# Replacements in a minibinder against a MerR family regulator

The target is a MerR family transcriptional regulator from Actinomycetes.

Target sequence: MTTPRYVLARRPGMQLDDFAKRCALHPDMVRRLVALGLVACQQDARGDLRFEPSALLTVGRIQRLRTGLGLNYAAIGLVLDLLDHIEELESDSRRRRASRWTSTS

Starting binder sequence: SEEEELKRDLLRLARRRVEILRRIRREAREEGDEELLRRVAYAFGLIIMILAVNSGRYSDEEVERLFDKAVRLAYSDPEEYERLFEELARPYQ

Predicted complex (target, then binder):
């Protein structure tokens, strides 16, 4: 049973400057990643950008794709989309195979 | 060189994904699942678009045409899709 929604008090995310520093990126580059839809963030009550710790992992994945495969930022989004799409297709295939085994056993 | 290794790594990723998609397409055809076939064709198209965009050799308009062609061929003419793939792969070899 899940807890009531309003009971879940979340810690504030990292501010942009701290987040950028931890990523070893200029804050303007972080803003660009957000604008490209590659990194998620939220706004606090003052309108300042806030980043969850998980966003550090996302930036790391982006940087590894960029440096490991030599991708420009436009292609990185396409690669991420492709990988997500294939995972969905493989998941659907596994469910269908599992259904066939159940009916033949 | 490092640049050549990066090109080979991207091509290797693309080839592995083509193999996965061929298997799923085969399964979808056996089941007569037209919606799945269209979703698979879209993923085949994304592979061509990734190679085209990352090569830097094509305008936005050319990329769009290559994507549309790749999706159509993946669905209707797999042998011609393979020829298109090898054409787009050349800069990476």
């Amino acid at each position: 049973m899940t807890t009531p929604r309003y009971v879940l008090a979340r810690r504030p995310g990292m501010q942009l400057d701290d987040f950028a520093k931890r990523c070893a990126l200029h804050p303007d580059m972080v803003r660009r990643l957000v604008a490209l839809g590659l990194v998620a963030c939220q706004q606090d009550a003052r309108g300042d950008l806030r980043f969850e710790p998980s966003a550090l992992l996302t930036v790391g994945r982006i940087q590894r794709l960029r440096t490991g495969l030599g991708l420009n930022y436009a292609a990185i989004g396409l690669v991420l989309d492709l990988l997500d799409h294939i995972e969905e297709l493989e998941s659907d295939s596994r469910r269908r195979r599992a259904s066939r085994w159940t009916s033949t056993s | 060189s490092e640049e050549e290794e990066l090109k080979r790594d991207l091509l290797r990723l693309a080839r592995r994904r083509v193999e996965i998609l061929r298997r799923i397409r085969r399964e979808a055809r056996e089941e007569g699942d037209e919606e799945l076939l269209r979703r698979v064709a879209y993923a085949f198209g994304l592979i061509i678009m990734i190679l085209a965009v990352n090569s830097g050799r094509y305008s936005d308009e050319e990329v769009e045409r290559l994507f549309d062609k790749a999706v159509r061929l993946a669905y209707s003419d797999p042998e011609e899709y393979e020829r298109l793939f090898e054409e787009l792969a050349r800069p990476y070899q």

All structures here are computed models of the binder with its target, and all binding outcomes are predictions drawn from them, not measurements.

## L36R

Binder L36, in helix 2, only grazes target L89 and R96. Replacing it with arginine is predicted to stabilize the complex, and this mutant becomes the best design so far.

R36 lies against target R96, despite their shared positive charge. Elsewhere, binder L46 gains contact with target D81, while binder R39 loses its salt bridge to target D92. Arginines can stack their flat ends together, which may help, but these contacts do not clearly explain the gain.

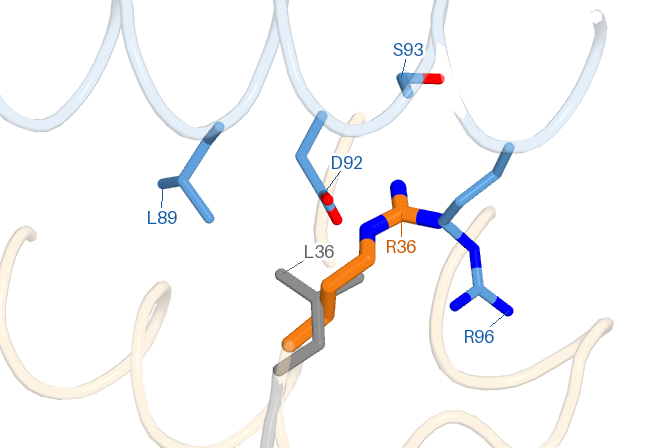
L36R near target L89, D92, S93 and R96, with the old side chain gray, the new one orange and target residues blue. Each close-up shows one of several predicted models, with close polar atoms joined by dashes; the description keeps to bonds found in a majority of the models.

## V53A

Binder V53, in helix 2, rests against target A74, A75 and L78. Trimming it to alanine is predicted to destabilize the complex, so valine stays.

A53 makes only faint contact with target N72 and L78. Alanine covers less of this nonpolar patch, a loss that the rest of this particular design apparently does not offset.

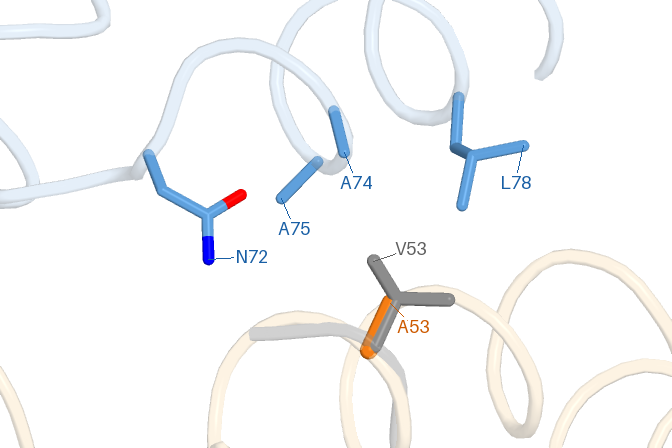
V53A beside target N72, A74, A75 and L78.

## L6A, R39T and I50F

In binder helix 1, L6 touches target L69 and G70. In helix 2, R39 lies along target H85 and L89, with a backbone hydrogen bond to H85, and I50 meets target L78, V79 and L82. Together, the replacements are predicted to destabilize the complex greatly, and none is kept.

The mutant cannot be placed reliably on the target, so its contacts are unknown. Phenylalanine may crowd the site that isoleucine fills, and the other replacements shorten contacting side chains, but their effects cannot be separated.

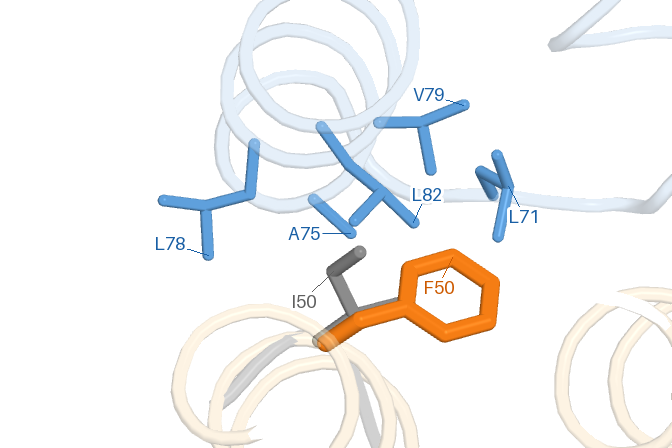
I50F laid onto the earlier design's pose, with target L71, A75, L78, V79 and L82.

## R17V, D33E and N54G

Binder R17, in helix 1, lies across target L82, L83 and I86, and binder loop residue D33 forms a salt bridge with target R96. Binder N54, in helix 2, touches target L71 and A75 and hydrogen-bonds to the backbone of target N72. The prediction for this mutant is a strongly destabilized complex, and it is set aside.

No dependable binding arrangement emerges. Valine lacks arginine's reach, while glycine removes a side chain and tends to loosen helices. Either could matter, and even the conservative D33E cannot be cleared.

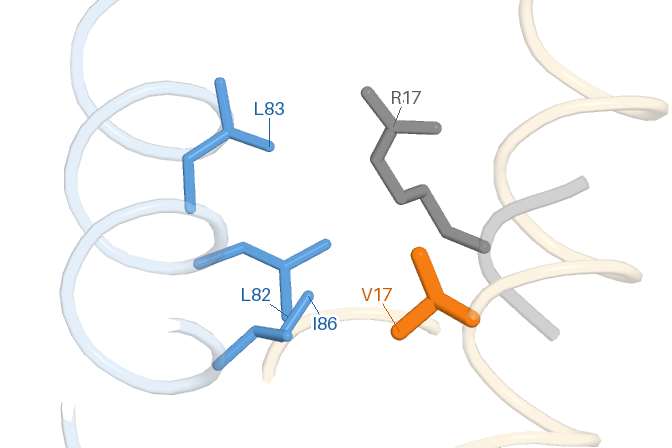
R17V with target L82, L83 and I86.

## I50M

Binder I50 sits against the hydrophobic cluster of target L78, V79 and L82. Methionine here, with no other change, is predicted to destabilize the complex, so isoleucine remains.

M50 keeps only the contact with target V79. Both side chains are nonpolar and similar in size, so shape is the likely difference: branched isoleucine seems to fill this site better than an unbranched, flexible chain.

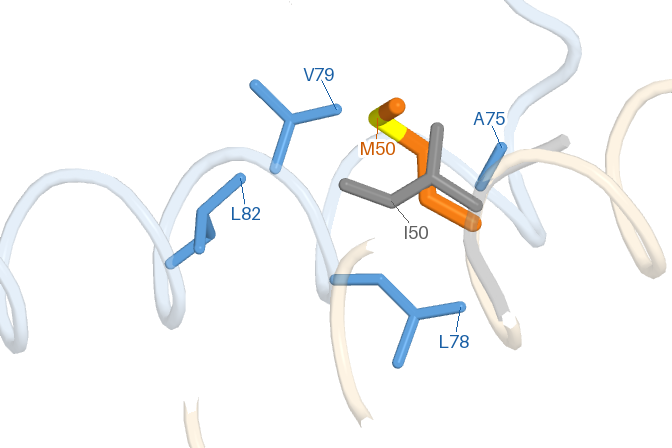
I50M among target A75, L78, V79 and L82.

## D9L, I47L and M49Y

Binder D9, in helix 1, brushes target G68 and L69. In helix 2, I47 contacts target L82 and M49 contacts target L78. This combination is predicted to destabilize the complex severely, leaving the best design so far unchanged.

The modelled placement is too uncertain to show new contacts. Shifting a branch at position 47 or adding a ring at 49 could spoil the fit against the target's leucines, though neither is tested alone.

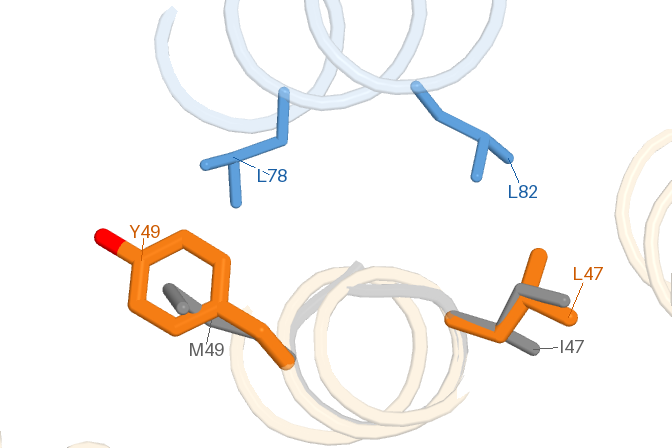
I47L and M49Y laid onto the earlier design's pose, with target L78 and L82.

## I24Y and N54V

Binder I24, in helix 1, leans on target L89, while binder N54 contacts target L71, A75 and the backbone of N72. A large destabilization of the complex is predicted for the pair, and both are dropped.

The model gives no trustworthy pose. Tyrosine may be too bulky at position 24, and valine's side chain cannot form hydrogen bonds at 54. The cost could come from either or both.

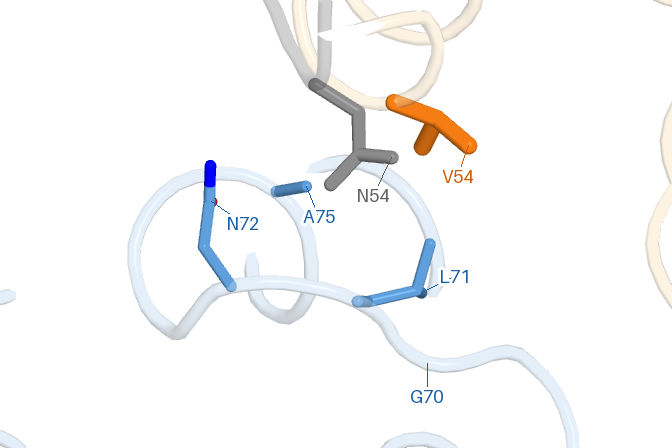
N54V near target G70, L71, N72 and A75.

## D9Q and L21M

Both positions lie in binder helix 1, where D9 skims target G68 and L69 and L21 touches target I86. The mutant is predicted to leave the stability of the complex about the same, and it is not carried forward.

Q9 stays at the fringe of the interface, and M21 still meets target I86. With the contacts preserved, there is probably little to gain or lose.

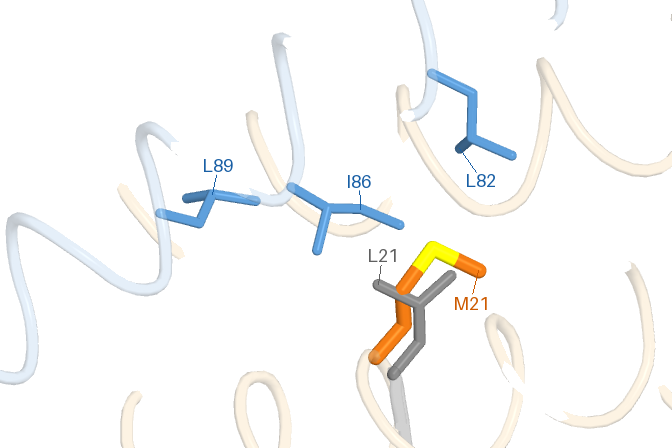
L21M with target L82, I86 and L89.

## I24V and L46A

Binder I24 contacts target L89, and binder L46, in helix 2, lies against target D81 and L82. Shortening both is predicted to destabilize the complex sharply, so the longer residues stay.

The mutant has no well-defined position on the target. Lost hydrophobic packing is a plausible cause. L46A removes more of its side chain than I24V does, but that does not establish which matters more.

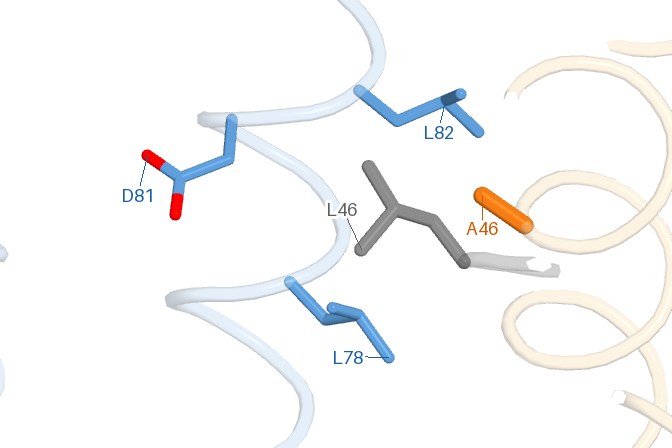
L46A beside target L78, D81 and L82.

## E5R and L6Q

Near the start of binder helix 1, E5 has no lasting contact with the target, and L6 touches target L69 and G70. These replacements are predicted to stabilize the complex greatly, and they join L36R in the best design so far.

R5 hydrogen-bonds to the backbone of target G68, and Q6 keeps the contacts that leucine made. Binder L10 also picks up target L69, and binder I24 picks up target E90. A target helix ends here, and such ends expose backbone carbonyls that probably suit long hydrogen-bond donors. The credit belongs to the pair, since neither is tested alone.

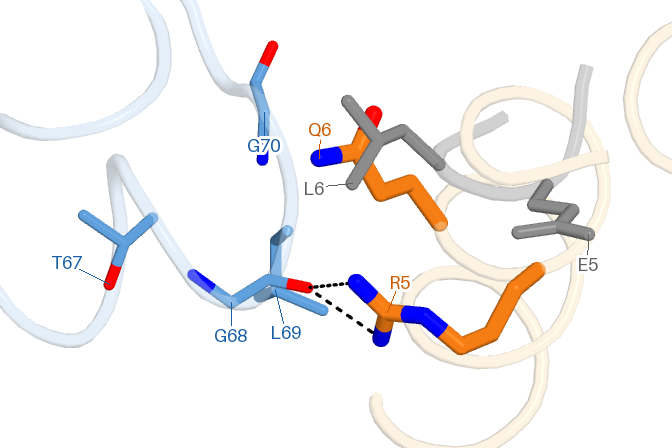
E5R and L6Q with target T67, G68, L69 and G70.

## E31D

Binder E31, late in helix 1, forms salt bridges with target R96 and R100. Aspartate is predicted neither to stabilize nor to destabilize the complex appreciably, and glutamate is retained.

The shorter D31 makes no persistent target contact. These salt bridges therefore seem to contribute little, perhaps because water competes well for charges at the edge of an interface.

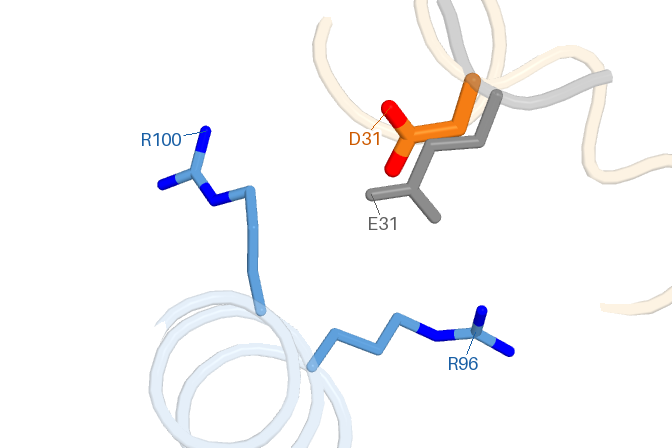
E31D with target R96 and R100.

## N54W

In the best design so far, binder N54 nestles against target L71 and A75. Tryptophan is predicted to destabilize the complex substantially and is not kept.

W54 touches target G70 and L71 but not A75, and neighbouring binder V53 loses target A74 and A75. The large ring probably fits poorly and holds this part of helix 2 away from the target.

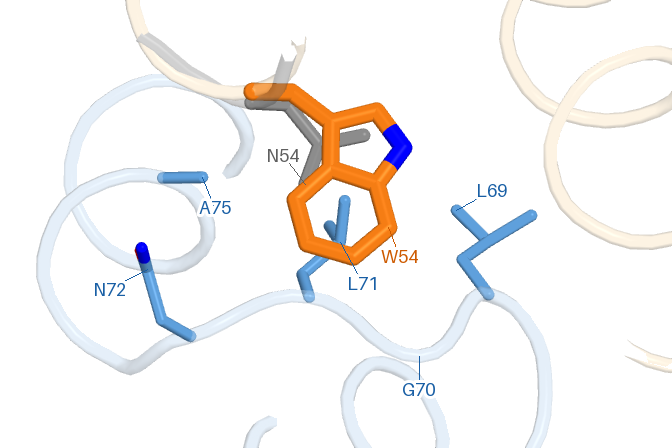
N54W near target L69, G70, L71, N72 and A75.

## R23K, E27K and R39I

In binder helix 1, R23 forms a salt bridge with target E90 and sits near the like charge of target R97. Binder E27 pairs with that R97 and hydrogen-bonds to target S93, while binder R39 touches target L89. This mutant is predicted to destabilize the complex greatly and is discarded.

Its placement is too doubtful for contacts to be read. E27K puts a positive charge opposite an arginine-rich stretch of the target, so repulsion is a reasonable guess, but the other replacements may contribute.

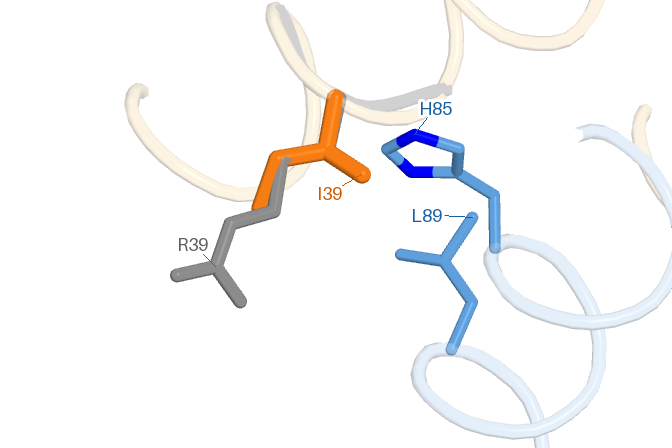
R39I laid onto the earlier design's pose, with target H85 and L89.

## D9M

Binder D9 has only glancing contact with target G68 and L69. With methionine, the predicted stability of the complex is essentially unchanged, so the replacement is not adopted.

M9 remains just as peripheral. Binder V53 gains a backbone hydrogen bond to target N72, while binder R5 loses its bond to target G68. These shifts may cancel, and position 9 itself appears tolerant.

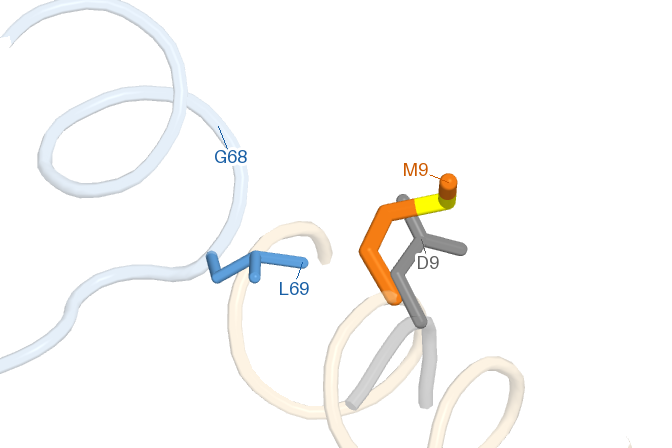
D9M beside target G68 and L69.

## R17P, I20M and Y42L

In binder helix 1, R17 spans target L82, L83 and I86, and I20 touches target E90. In helix 2, Y42 rests on target H85. The replacements are predicted to destabilize the complex, and the best design so far stands.

P17 reaches only target I86, M20 keeps target E90, and L42 scarcely meets target H85. Binder L13 gains target L69, but binder L21 loses target I86 and binder R36 loses a hydrogen bond to target S93. Reduced packing and a proline disturbing helix 1 are both possible causes.

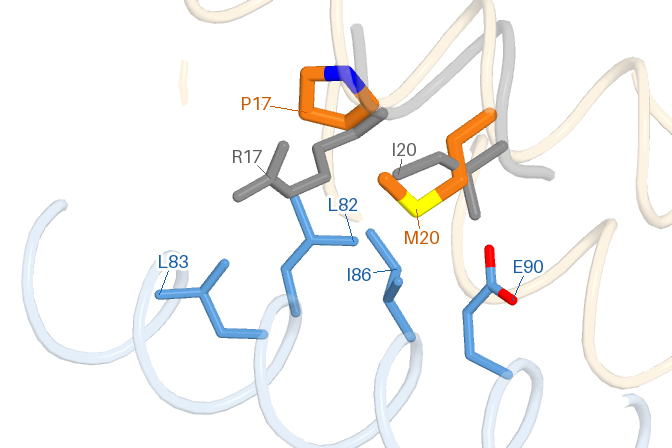
R17P and I20M with target L82, L83, I86 and E90.

## D9A, L13F and A43P

These binder residues all touch the target only lightly: in helix 1, D9 is near target G68 and L69 and L13 is near target L69, while in helix 2, A43 is near target L82. The mutant is predicted to stabilize the complex and becomes the best design so far.

A9 stays marginal, but F13 lies against target L69, V79 and L83, and P43 meets target H85. New hydrogen bonds involving backbone atoms link binder R5, V53 and N54 to target T67, N72 and G70, respectively. Binder R17 loses target L83, and binder I24 loses target E90. The phenyl ring plausibly fills a hydrophobic space that leucine left open, although its effect is not isolated from the others.

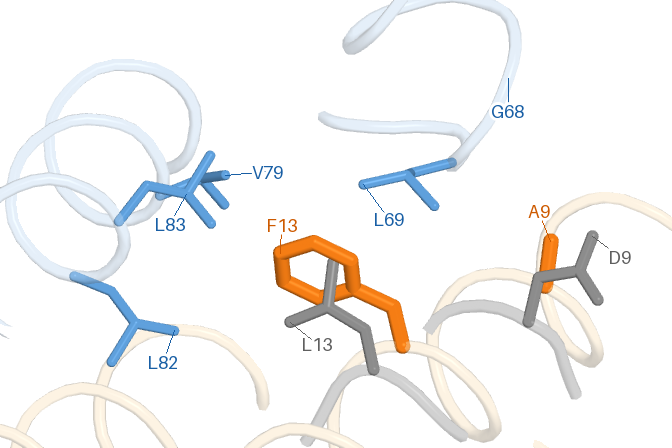
L13F and D9A with target G68, L69, V79, L82 and L83.

## V53A alongside A9, F13 and P43

Binder V53 now has a backbone hydrogen bond to target N72 as well as contacts with target A74, A75 and L78. Alanine is predicted to leave the complex about as stable as before, and valine is kept.

A53 merely grazes target N72, so the contacts do not explain why a replacement that was costly earlier is tolerated here. Interactions acquired in between may make the design less dependent on this patch.

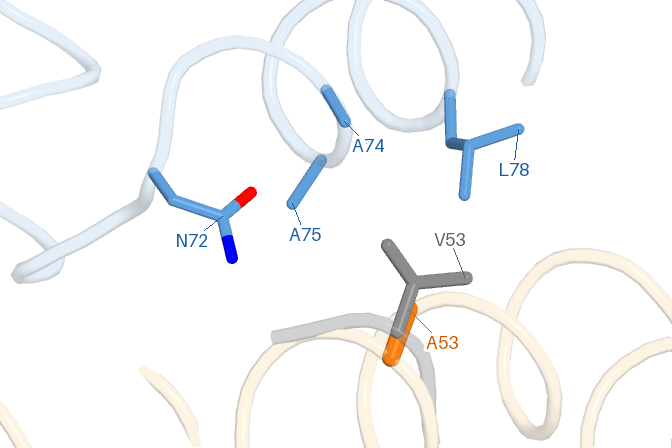
V53A with target N72, A74, A75 and L78.

## The resulting design and what this target wants

The best design overall carries E5R, L6Q, D9A, L13F, L36R and A43P, and it is predicted to form a far more stable complex than the starting design.

Final binder sequence: SEEERQKRALLRFARRRVEILRRIRREAREEGDEERLRRVAYPFGLIIMILAVNSGRYSDEEVERLFDKAVRLAYSDPEEYERLFEELARPYQ

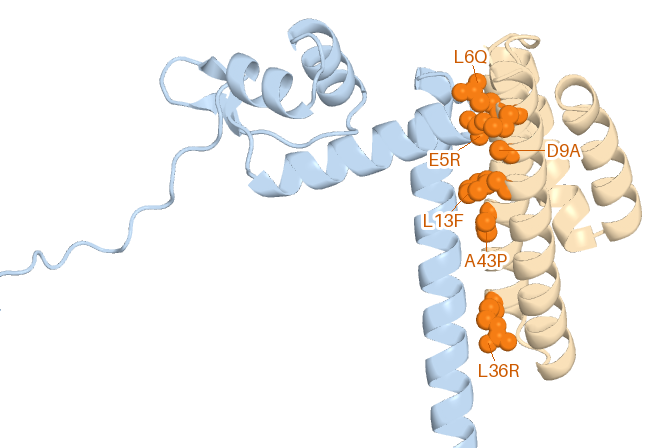
The whole final complex, with the target pale blue, the binder pale orange and side chains that differ from the start as orange spheres.

The predictions favor a closely fitted, largely nonpolar surface against target L69, L71, L78, V79, L82, L83, I86 and L89. Binder L10, F13, L21, I24 and the long chain of R17 supply it from helix 1, and V40, L46, I47, M49 and I50 from helix 2. The clearest preference is for branched isoleucine over methionine at position 50. Support for an aromatic ring at 13 comes only from a combined mutant.

Around target T67 to N72, the predictions favor hydrogen-bond donors that reach the backbone: binder R5 and Q6 as a pair, and a compact asparagine at 54. At the other end, binder R23 and R39 pair with target E90 and D92, and binder E27 and D33 with target R97 and R96. Arginine is favored over leucine at binder position 36, for unclear reasons. Binder position 9 is permissive, 31 accepts a shorter acid, and the value of valine at 53 depends on the surrounding sequence.

The modelled outcomes argue most directly against tryptophan at binder position 54 and methionine at 50. With less certainty, because the replacements come in groups, they also argue against shrinking or enlarging the residues at 24 and 46 to 50 in the ways tried, placing proline at 17, and reversing the charge at 27.